Interviewer: How does a nanobody grip a surface that mixes small hydrophobic side chains, charged groups and exposed backbone? That is the problem on the sulfur carrier protein FdhD from Bacillota.

The target sequence is: MSLPEIYEKREIVTCNRGQRQSDYAFIVKETPLTVFLNDTELATLICSPGAHKELAVGFLLSEGLVRDLSDIREITFNEQDGLLWVETPCAAPETENFLRRQIASCCGKGRVAPYFINDARQLQPVQSTCRFAASRLLALIGILEEGSASFRLTGGVHSAALADHTGLLAMYEDIGRHNAVDKALGYAFLNRTATADKCLLLSGRVSSEILIKAARQGLPLVVSRSAPTLLAVDLAEQYGVALVGFARGERLSVYSHAEKIIM

The starting nanobody is: QVQLVESGGGLVQPGGSLRLSCAASGFTVSSYSMTWVRQAPGKGPEWIATILRSGRTNYADSTKGRFTISRDNAKNTLYLQMTSLKPEDTALYYCARVGVKEDGRLPMDYRGPGTQVTVSS

Folding the sequences together gives this model.
């Protein structure tokens, strides 16, 4: 089954040195995906079309609402209406805490990050001692960057990929950088992919939320073409995650746990 | 139909040189990132070099300075020039196309059968 196109061609008007011209642009799509857990509406994610099961599962994993594949009894997706139901054998006890965080975020009472960080304080640091060659990371991030025709055409998507010593295992695109990450993490979960020897590659900035998503899944390394935030760096140090930024060309910067990078 | 066929392997003395070729059909080499990988007996695959669609290259530390990846777009062929060969370079060498598509398929979606390189006195 082919994935849906994540952009569309549209007629536009350009102005160049005072000259009006008819032209065309490729413009990213967005679509709502509403995720239900045991008949409780959790959230509506504004995302790029495609990989909706991976996105929903990655979202649940990142929020700590699902931990093991045996926790999922069934996933049902109504593509036409953008509705996705996940069933588990038992009620998820953290669902009410999640709903409280969602309401506070909607009302502008604070950032989702404070609640997400507080929930993560009970996480164990990543235990993996896996090391990664800097030259390999630069090759992998280069593949990620150049593998996105959608970004070249639109400028409006972010990429995330999971990789190991053999190369990229999966790569996903989305208008939201957090969605792209959740798609990659959901893929790993649904395919029972071990995370201790994997790294997360992304095109966008590394937020504290992305760092926590990776740490919660036991990933020892996050690599981005772009910058991390200071809070993401502090959390990476705390949770045993090597955090690499500005990875492009022949250069990268290591912000935490440099002992996991072979230079 | 996408196909990759390696050639140019063989027996060579330590310190010698070889040039491996990877003839591609069914796609344009310059439109994809291309990779050389080797596998020695009883070991897992080892990444050697990548040439990105832009022409940028990356090399594994074990072969940096000794091996050069390149392509000839007119011949639709990928190359690996190997110099200063050592016994530890003995392996099956294969090329791969790095296909990253919208459906989330694995990046190395096509690879060739490989060509054997043996470095021995």
């Amino acid at each position: 089954m082919s994935l849906p196109e994540i952009y569309e061609k549209r007629e536009i008007v350009t102005c160049n040195r005072g000259q009006r011209q008819s032209d065309y642009a490729f413009i990213v799509k967005e679509t709502p995906l509403t995720v239900f857990l045991n008949d409780t509406e959790l959230a509506t994610l504004i995302c790029s079309p495609g990989a909706h099961k991976e996105l929903a599962v990655g979202f649940l994993l990142s929020e700590g609402l699902v931990r093991d594949l045996s926790d999922i009894r069934e996933i049902t997706f109504n593509e036409q209406d953008g509705l996705l139901w996940v069933e588990t054998p038992c009620a998820a006890p953290e669902t009410e805490n999640f709903l409280r965080r969602q309401i506070a975020s909607c009302c502008g009472k604070g950032r989702v990050a404070p609640y997400f960080i507080n929930d993560a304080r009970q996480l164990q640091p990543v235990q993996s001692t896996c090391r990664f060659a800097a030259s390999r990371l630069l090759a992998l991030i280069g593949i990620l960057e150049e593998g996105s025709a959608s970004f070249r055409l639109t400028g409006g998507v972010h990429s995330a990929a999971l990789a190991d010593h053999t190369g990229l295992l999966a790569m996903y695109e989305d208008i939201g950088r957090h969605n792209a990450v959740d798609k990659a993490l959901g893929y790993a979960f649904l395919n029972r992919t071990a995370t201790a020897d994997k790294c997360l590659l992304l095109s966008g900035r590394v937020s504290s939320e992305i760092l926590i998503k990776a740490a919660r899944q036991g990933l020892p390394l996050v690599v981005s073409r772009s910058a991390p935030t200071l809070l993401a760096v502090d959390l990476a140090e705390q949770y045993g995650v090597a955090l690499v930024g500005f990875a492009r060309g022949e250069r990268l910067s290591v912000y935490s746990h440099a002992e996991k990078i072979i230079m | 139909q996408v196909q990759l066929v390696e050639s140019g392997g063989g027996l060579v003395q330590p310190g010698g040189s070889l040039r491996l070729s990877c003839a591609a059909s069914g796609f344009t080499v310059s439109s994809y990132s291309m990779t050389w990988v080797r596998q020695a007996p009883g070991k897992g695959p080892e990444w050697i070099a990548t040439i990105l669609r832009s022409g940028r290259t990356n090399y594994a530390d074990s072969t940096k300075g000794r091996f050069t990846i390149s392509r000839d777009n007119a011949k639709n062929t990928l190359y690996l020039q190997m110099t200063s060969l050592k016994p530890e370079d003995t392996a099956l060498y294969y090329c791969a196309r790095v296909g990253v598509k919208e459906d989330g398929r694995l990046p190395m979606d096509y690879r060739g059968p490989g060509t054997q390189v043996t470095v021995s006195s």

Designer: It has to cover the nonpolar patches while giving the polar groups partners, across a helix and a neighbouring strand. The structures here are computed, and each change in binding is a prediction model's judgement of the interface, not a measurement. Numbering runs sequentially along each chain, without an antibody scheme.

Interviewer: The first round is N58→Y, in CDR2. What happens?

Designer: It outperforms the start by a wide margin in silico and becomes the template. Asparagine rests against target A139 alone. Tyrosine also covers L138 and G249 and hydrogen-bonds to the G249 backbone, while binder R56 settles against G249 too. The ring probably fills space that asparagine leaves open.

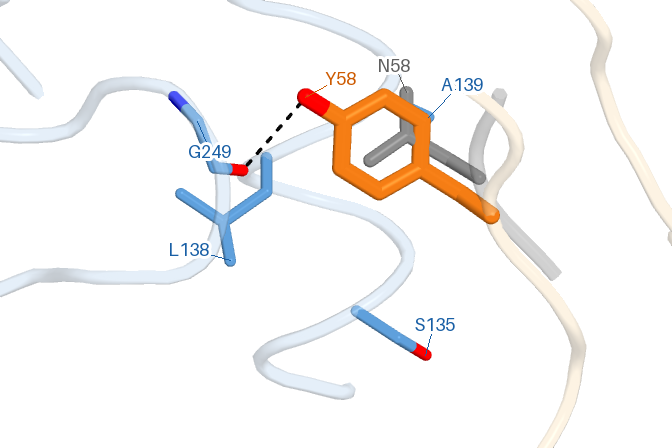
N58→Y, with the old side chain gray, the new one orange, and target S135, L138, A139 and G249 blue. Only one of the repeated predictions is pictured each time, with dashes for its possible hydrogen bonds; some don't hold up in repeat predictions, and the text doesn't count them.

Interviewer: What about V100→Y with P107→A, in CDR3?

Designer: The pair outperforms the template in silico, and both carry forward. Valine only grazes target G147, whereas tyrosine hydrogen-bonds to E173 and the backbones of G147 and A149. Alanine loosens proline's contact with target L168 and L169, and binder R105 gains contacts with target L169, Y172 and Y187. Binder R53 and G104 each lose a hydrogen bond. Neither mutation can take the credit alone.

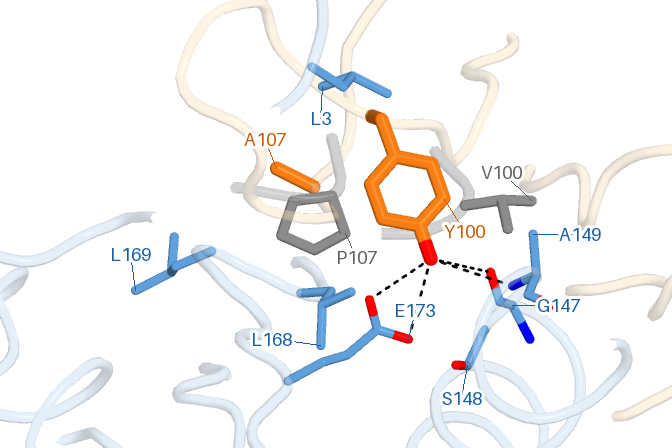
V100→Y and P107→A, near target G147, A149, L168, L169 and E173.

Interviewer: And M108→E, further along CDR3?

Designer: It ties in silico, so the template stays. Either side chain merely brushes target T166, G167 and L168, which may explain why a charge is tolerated. Binder Y100 loses its bond to target G147 without evident cost.

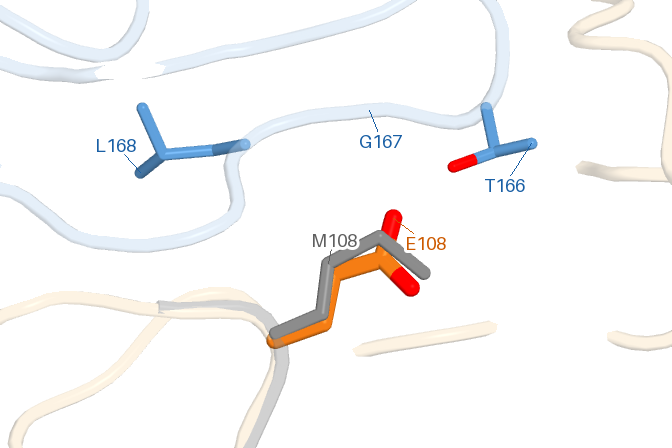
M108→E beside target T166, G167 and L168.

Interviewer: How do S54→T in CDR2 and E102→V in CDR3 fare?

Designer: They underperform badly in silico. Serine hydrogen-bonds to target E146 through both backbone and side chain, but threonine hardly reaches it. Valine meets target E173, where glutamate has no steady partner. Binder S33 picks up E146, yet binder T50 and R105 lose contacts. Threonine's extra methyl may disturb a close polar fit, though valine could share the blame.

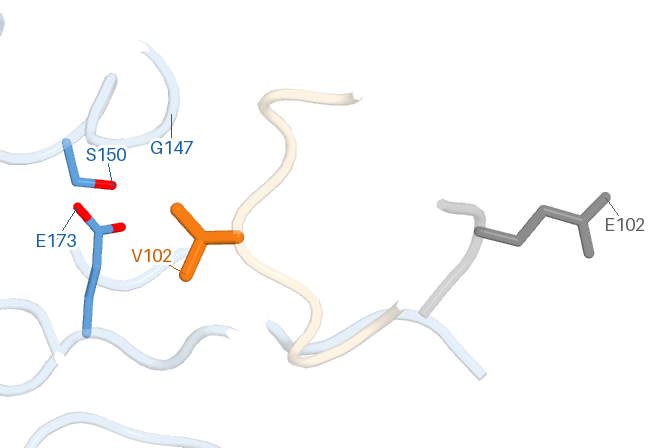
E102→V with target G147, S150 and E173.

Interviewer: What does L106→F do in CDR3?

Designer: In silico, it underperforms the template. Both residues lie against target G147, L168 and M171 and pair with the M171 backbone. Binder R53 gains a hydrogen bond and Y100 loses one, so the contacts don't readily explain the drop.

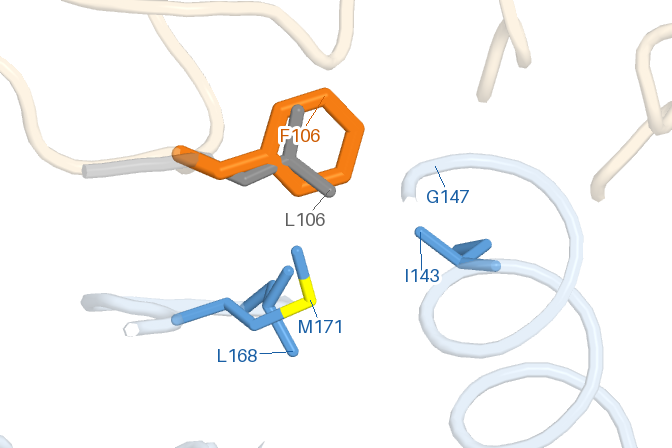
L106→F among target I143, G147, L168 and M171.

Interviewer: Suppose Y58→W comes with A107→V.

Designer: That variant heavily underperforms in silico. Tryptophan keeps tyrosine's neighbours and adds target E250, but lacks the bond to G249. Valine reaches target A170, while binder L106 leaves target L168. Extra bulk at either position may compromise the fit.

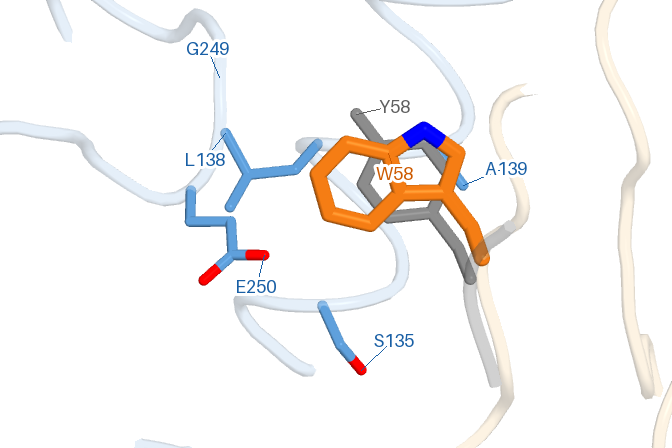
Y58→W near target L138, A139, G249 and E250.

Interviewer: And Y58→F alone?

Designer: It comes out about level in silico, and the template keeps tyrosine. Phenylalanine still covers target L138 and A139 but gives up G249, hydrogen bond included. That suggests the ring matters more than its hydroxyl.

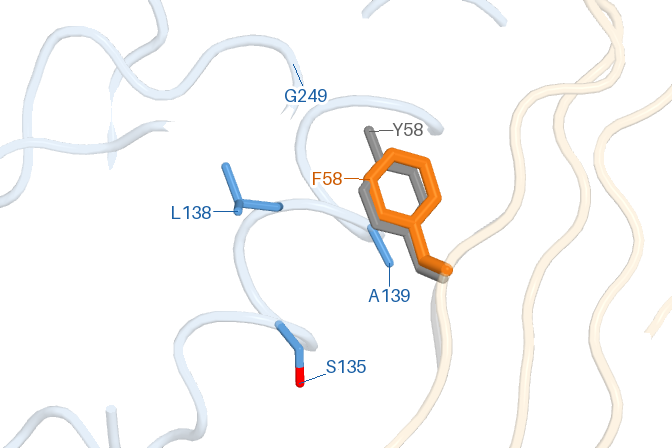
Y58→F beside target S135, L138, A139 and G249.

Interviewer: What if Y58→W is paired with Y100→F?

Designer: Together they underperform by a long way in silico. Tryptophan again touches target E250 and loses the G249 bond. Without a hydroxyl, F100 forfeits the bonds to target G147, A149 and E173, and binder D103 ends up near the like-charged target E54. The missing hydroxyl is a plausible cause, but so is tryptophan.

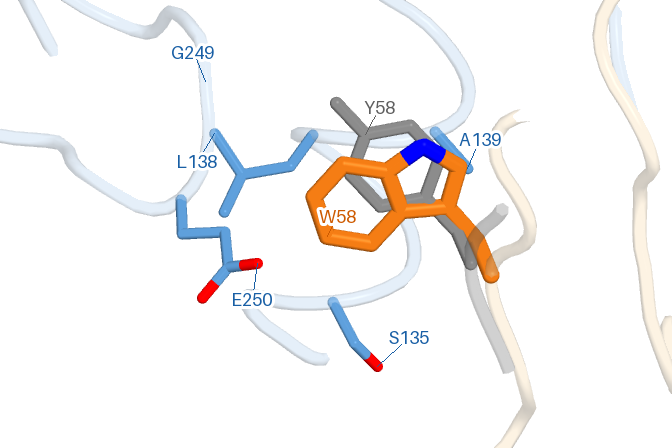
Y58→W against target S135, L138, A139, G249 and E250.

Interviewer: How does a round with Y58→D and E102→L turn out?

Designer: It underperforms severely in silico. The model cannot place this nanobody reliably, so there are no new contacts to interpret. I infer that a short, charged aspartate is a poor substitute for a ring over target L138 and A139, although leucine's effect isn't separated.

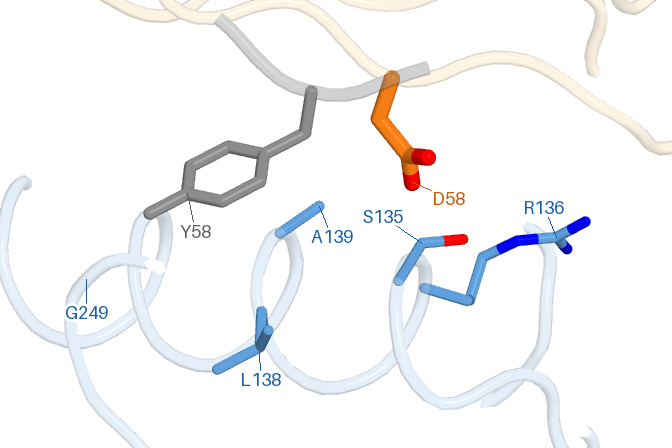
Y58→D with target S135, R136, L138, A139 and G249.

Interviewer: Take R56→S in CDR2, together with Y100→L.

Designer: This pair greatly underperforms the template in silico. Neither new side chain finds a steady partner. Target G249 loses its packing with binder R56 and Y58, and leucine has no polar group to reproduce Y100's hydrogen bonds. Either loss could matter.

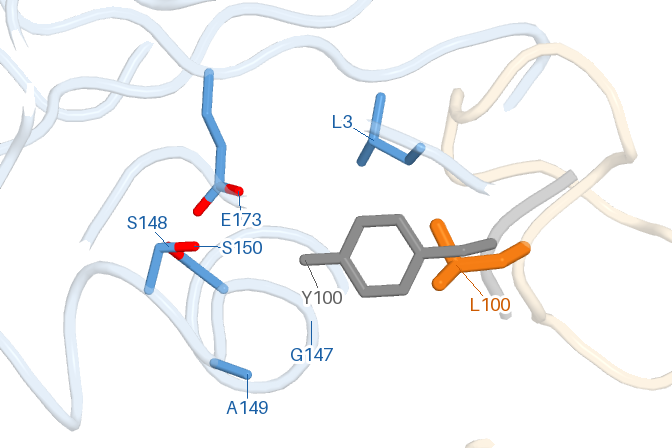
Y100→L near target G147, S148, A149 and E173.

Interviewer: What comes of Y58→Q with E102→N?

Designer: The variant falls far short of the template in silico, and its position on the target is too uncertain to describe. Since binder E102 has no stable contact to lose, removing the Y58 ring from target L138 and A139 seems the likelier cause.

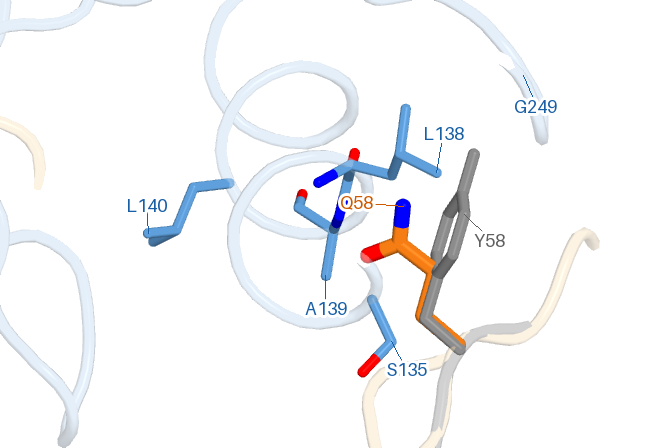
Y58→Q, overlaid on the template's pose, with target L138, A139 and G249.

Interviewer: And the single CDR3 mutation R105→T?

Designer: On its own, it underperforms sharply in silico. Arginine stretches along target A170, Y172 and Y187, hydrogen-bonding to Y187 and the L169 backbone. Threonine keeps only the Y172 contact. The site appears to reward a long side chain with hydrogen-bond donors at its tip.

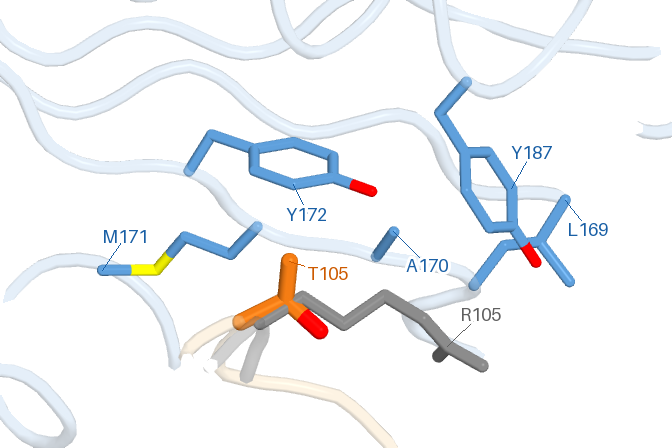
R105→T beside target L169, A170, Y172 and Y187.

Interviewer: Staying in CDR3, what about V98→Y and L106→M?

Designer: They outperform in silico and form the new template. Tyrosine keeps valine's contact with target I143 and extends to L168. Methionine trades L168 for I143 while retaining G147 and the backbone pairing with M171. Framework V37 of the binder also meets target T166. Together they seem to fill the space between helix and strand more fully.

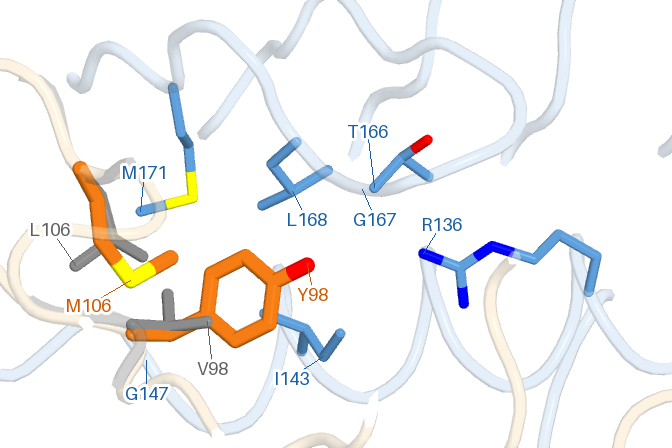
V98→Y and L106→M among target I143, G147, L168 and M171.

Interviewer: From there, how do Y98→W and Y100→L compare?

Designer: In silico they underperform by a large margin. Tryptophan adds target G167 to I143 and L168, but leucine drops the bonds to G147 and E173. Binder V37, P45 and W47 all lose contact with target T166. Both variants carrying L100 fare poorly, which points to the lost polar bonds, though tryptophan may also displace the framework.

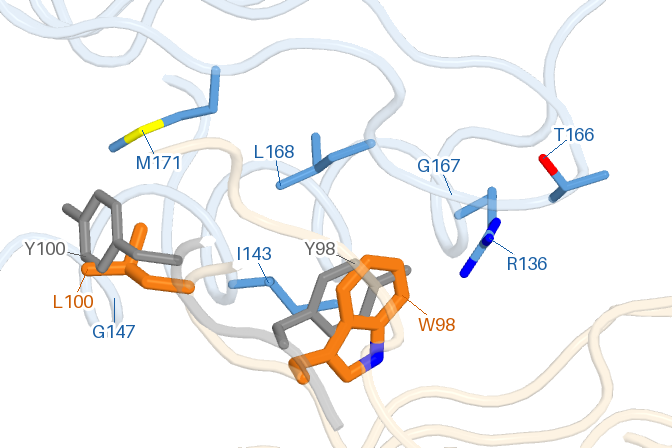
Y98→W and Y100→L with target I143, G147, T166, G167 and L168.

Interviewer: What does S33→A do in CDR1?

Designer: It makes no real difference in silico and isn't kept. Alanine sits against target I143, which serine only skims, but that small nonpolar gain apparently adds little.

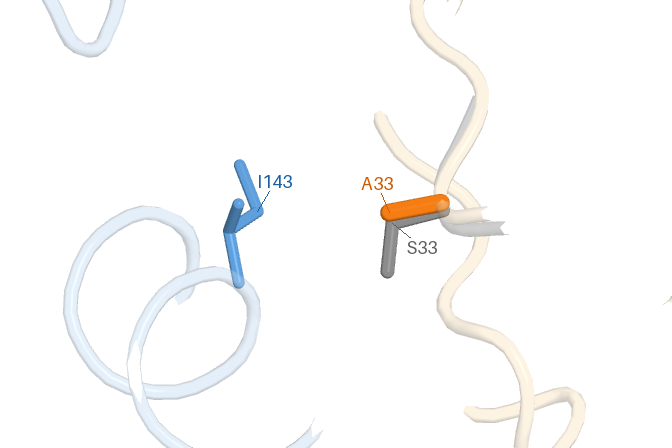
S33→A next to target I143.

Interviewer: And R53→Q with R56→Y, in CDR2?

Designer: The result is a draw in silico, leaving the template unchanged. Glutamine replaces a like-charge approach to target R152 with a hydrogen bond and still holds E146. Tyrosine bonds to target E250, where arginine leans on G249. Binder D61 gains a bond to target S135, while binder V37 loses target T166. The chemistry looks favorable, and the contacts don't show why it brings no gain.

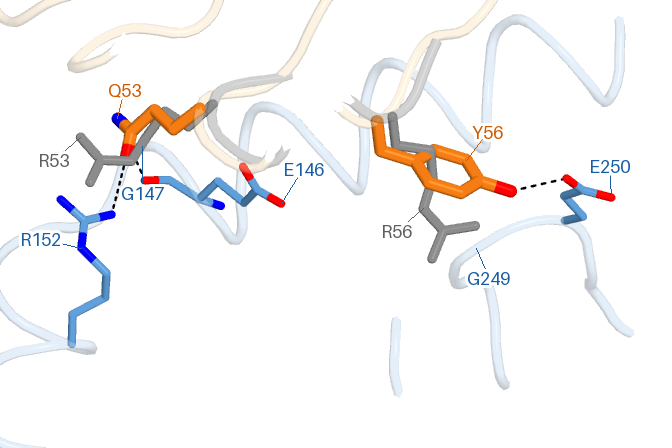
R53→Q and R56→Y near target E146, R152, G249 and E250.

Interviewer: How about E102→D with M106→L?

Designer: It roughly matches the template in silico, so neither mutation is adopted. Aspartate just grazes target M1 and L3. Leucine loses target I143 but keeps G147 and the M171 backbone bond. This hints that Y98 supplies more of the earlier gain than M106, though the accompanying aspartate prevents a clean comparison.

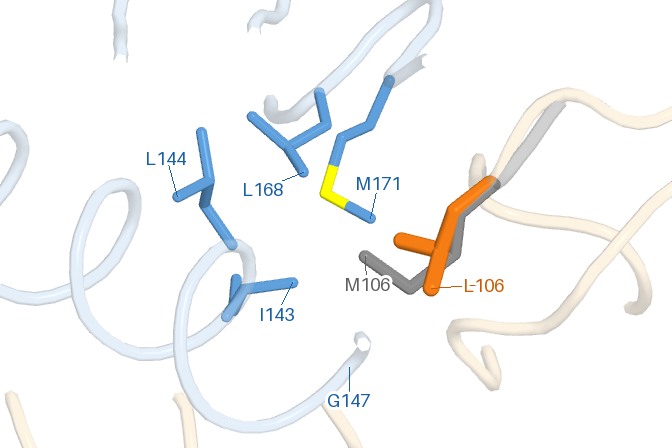
M106→L among target I143, G147, L168 and M171.

Interviewer: Which design ranks highest overall?

Designer: The one carrying N58→Y, V98→Y, V100→Y, L106→M and P107→A. It far outperforms the start in silico, with a confidently predicted interface.

Its sequence is: QVQLVESGGGLVQPGGSLRLSCAASGFTVSSYSMTWVRQAPGKGPEWIATILRSGRTYYADSTKGRFTISRDNAKNTLYLQMTSLKPEDTALYYCARYGYKEDGRMAMDYRGPGTQVTVSS

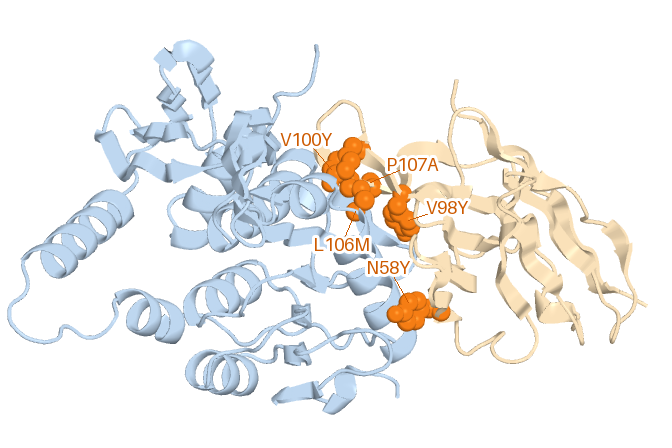
The final complex, with the target pale blue, the binder pale orange and side chains that differ from the start as orange spheres.

Interviewer: So what does this target want from a binder?

Designer: The predictions favor tyrosine or phenylalanine at binder position 58, over target L138 and A139, and arginine at 105, reaching target L169 and Y187. Single mutations support both. Paired mutations suggest tyrosine at 100 for bonds to target G147 and E173, tyrosine at 98 across target I143 and L168, and serine at 54 against target E146. Position 106 takes methionine or leucine, with its backbone paired to target M171.

Binder positions 33, 53, 56 and 108 tolerate some change. The predictions disfavor phenylalanine at 106 and threonine at 105. With less certainty about the cause, they also disfavor aspartate or glutamine at 58, tryptophan at 58 or 98, and purely nonpolar side chains at 100.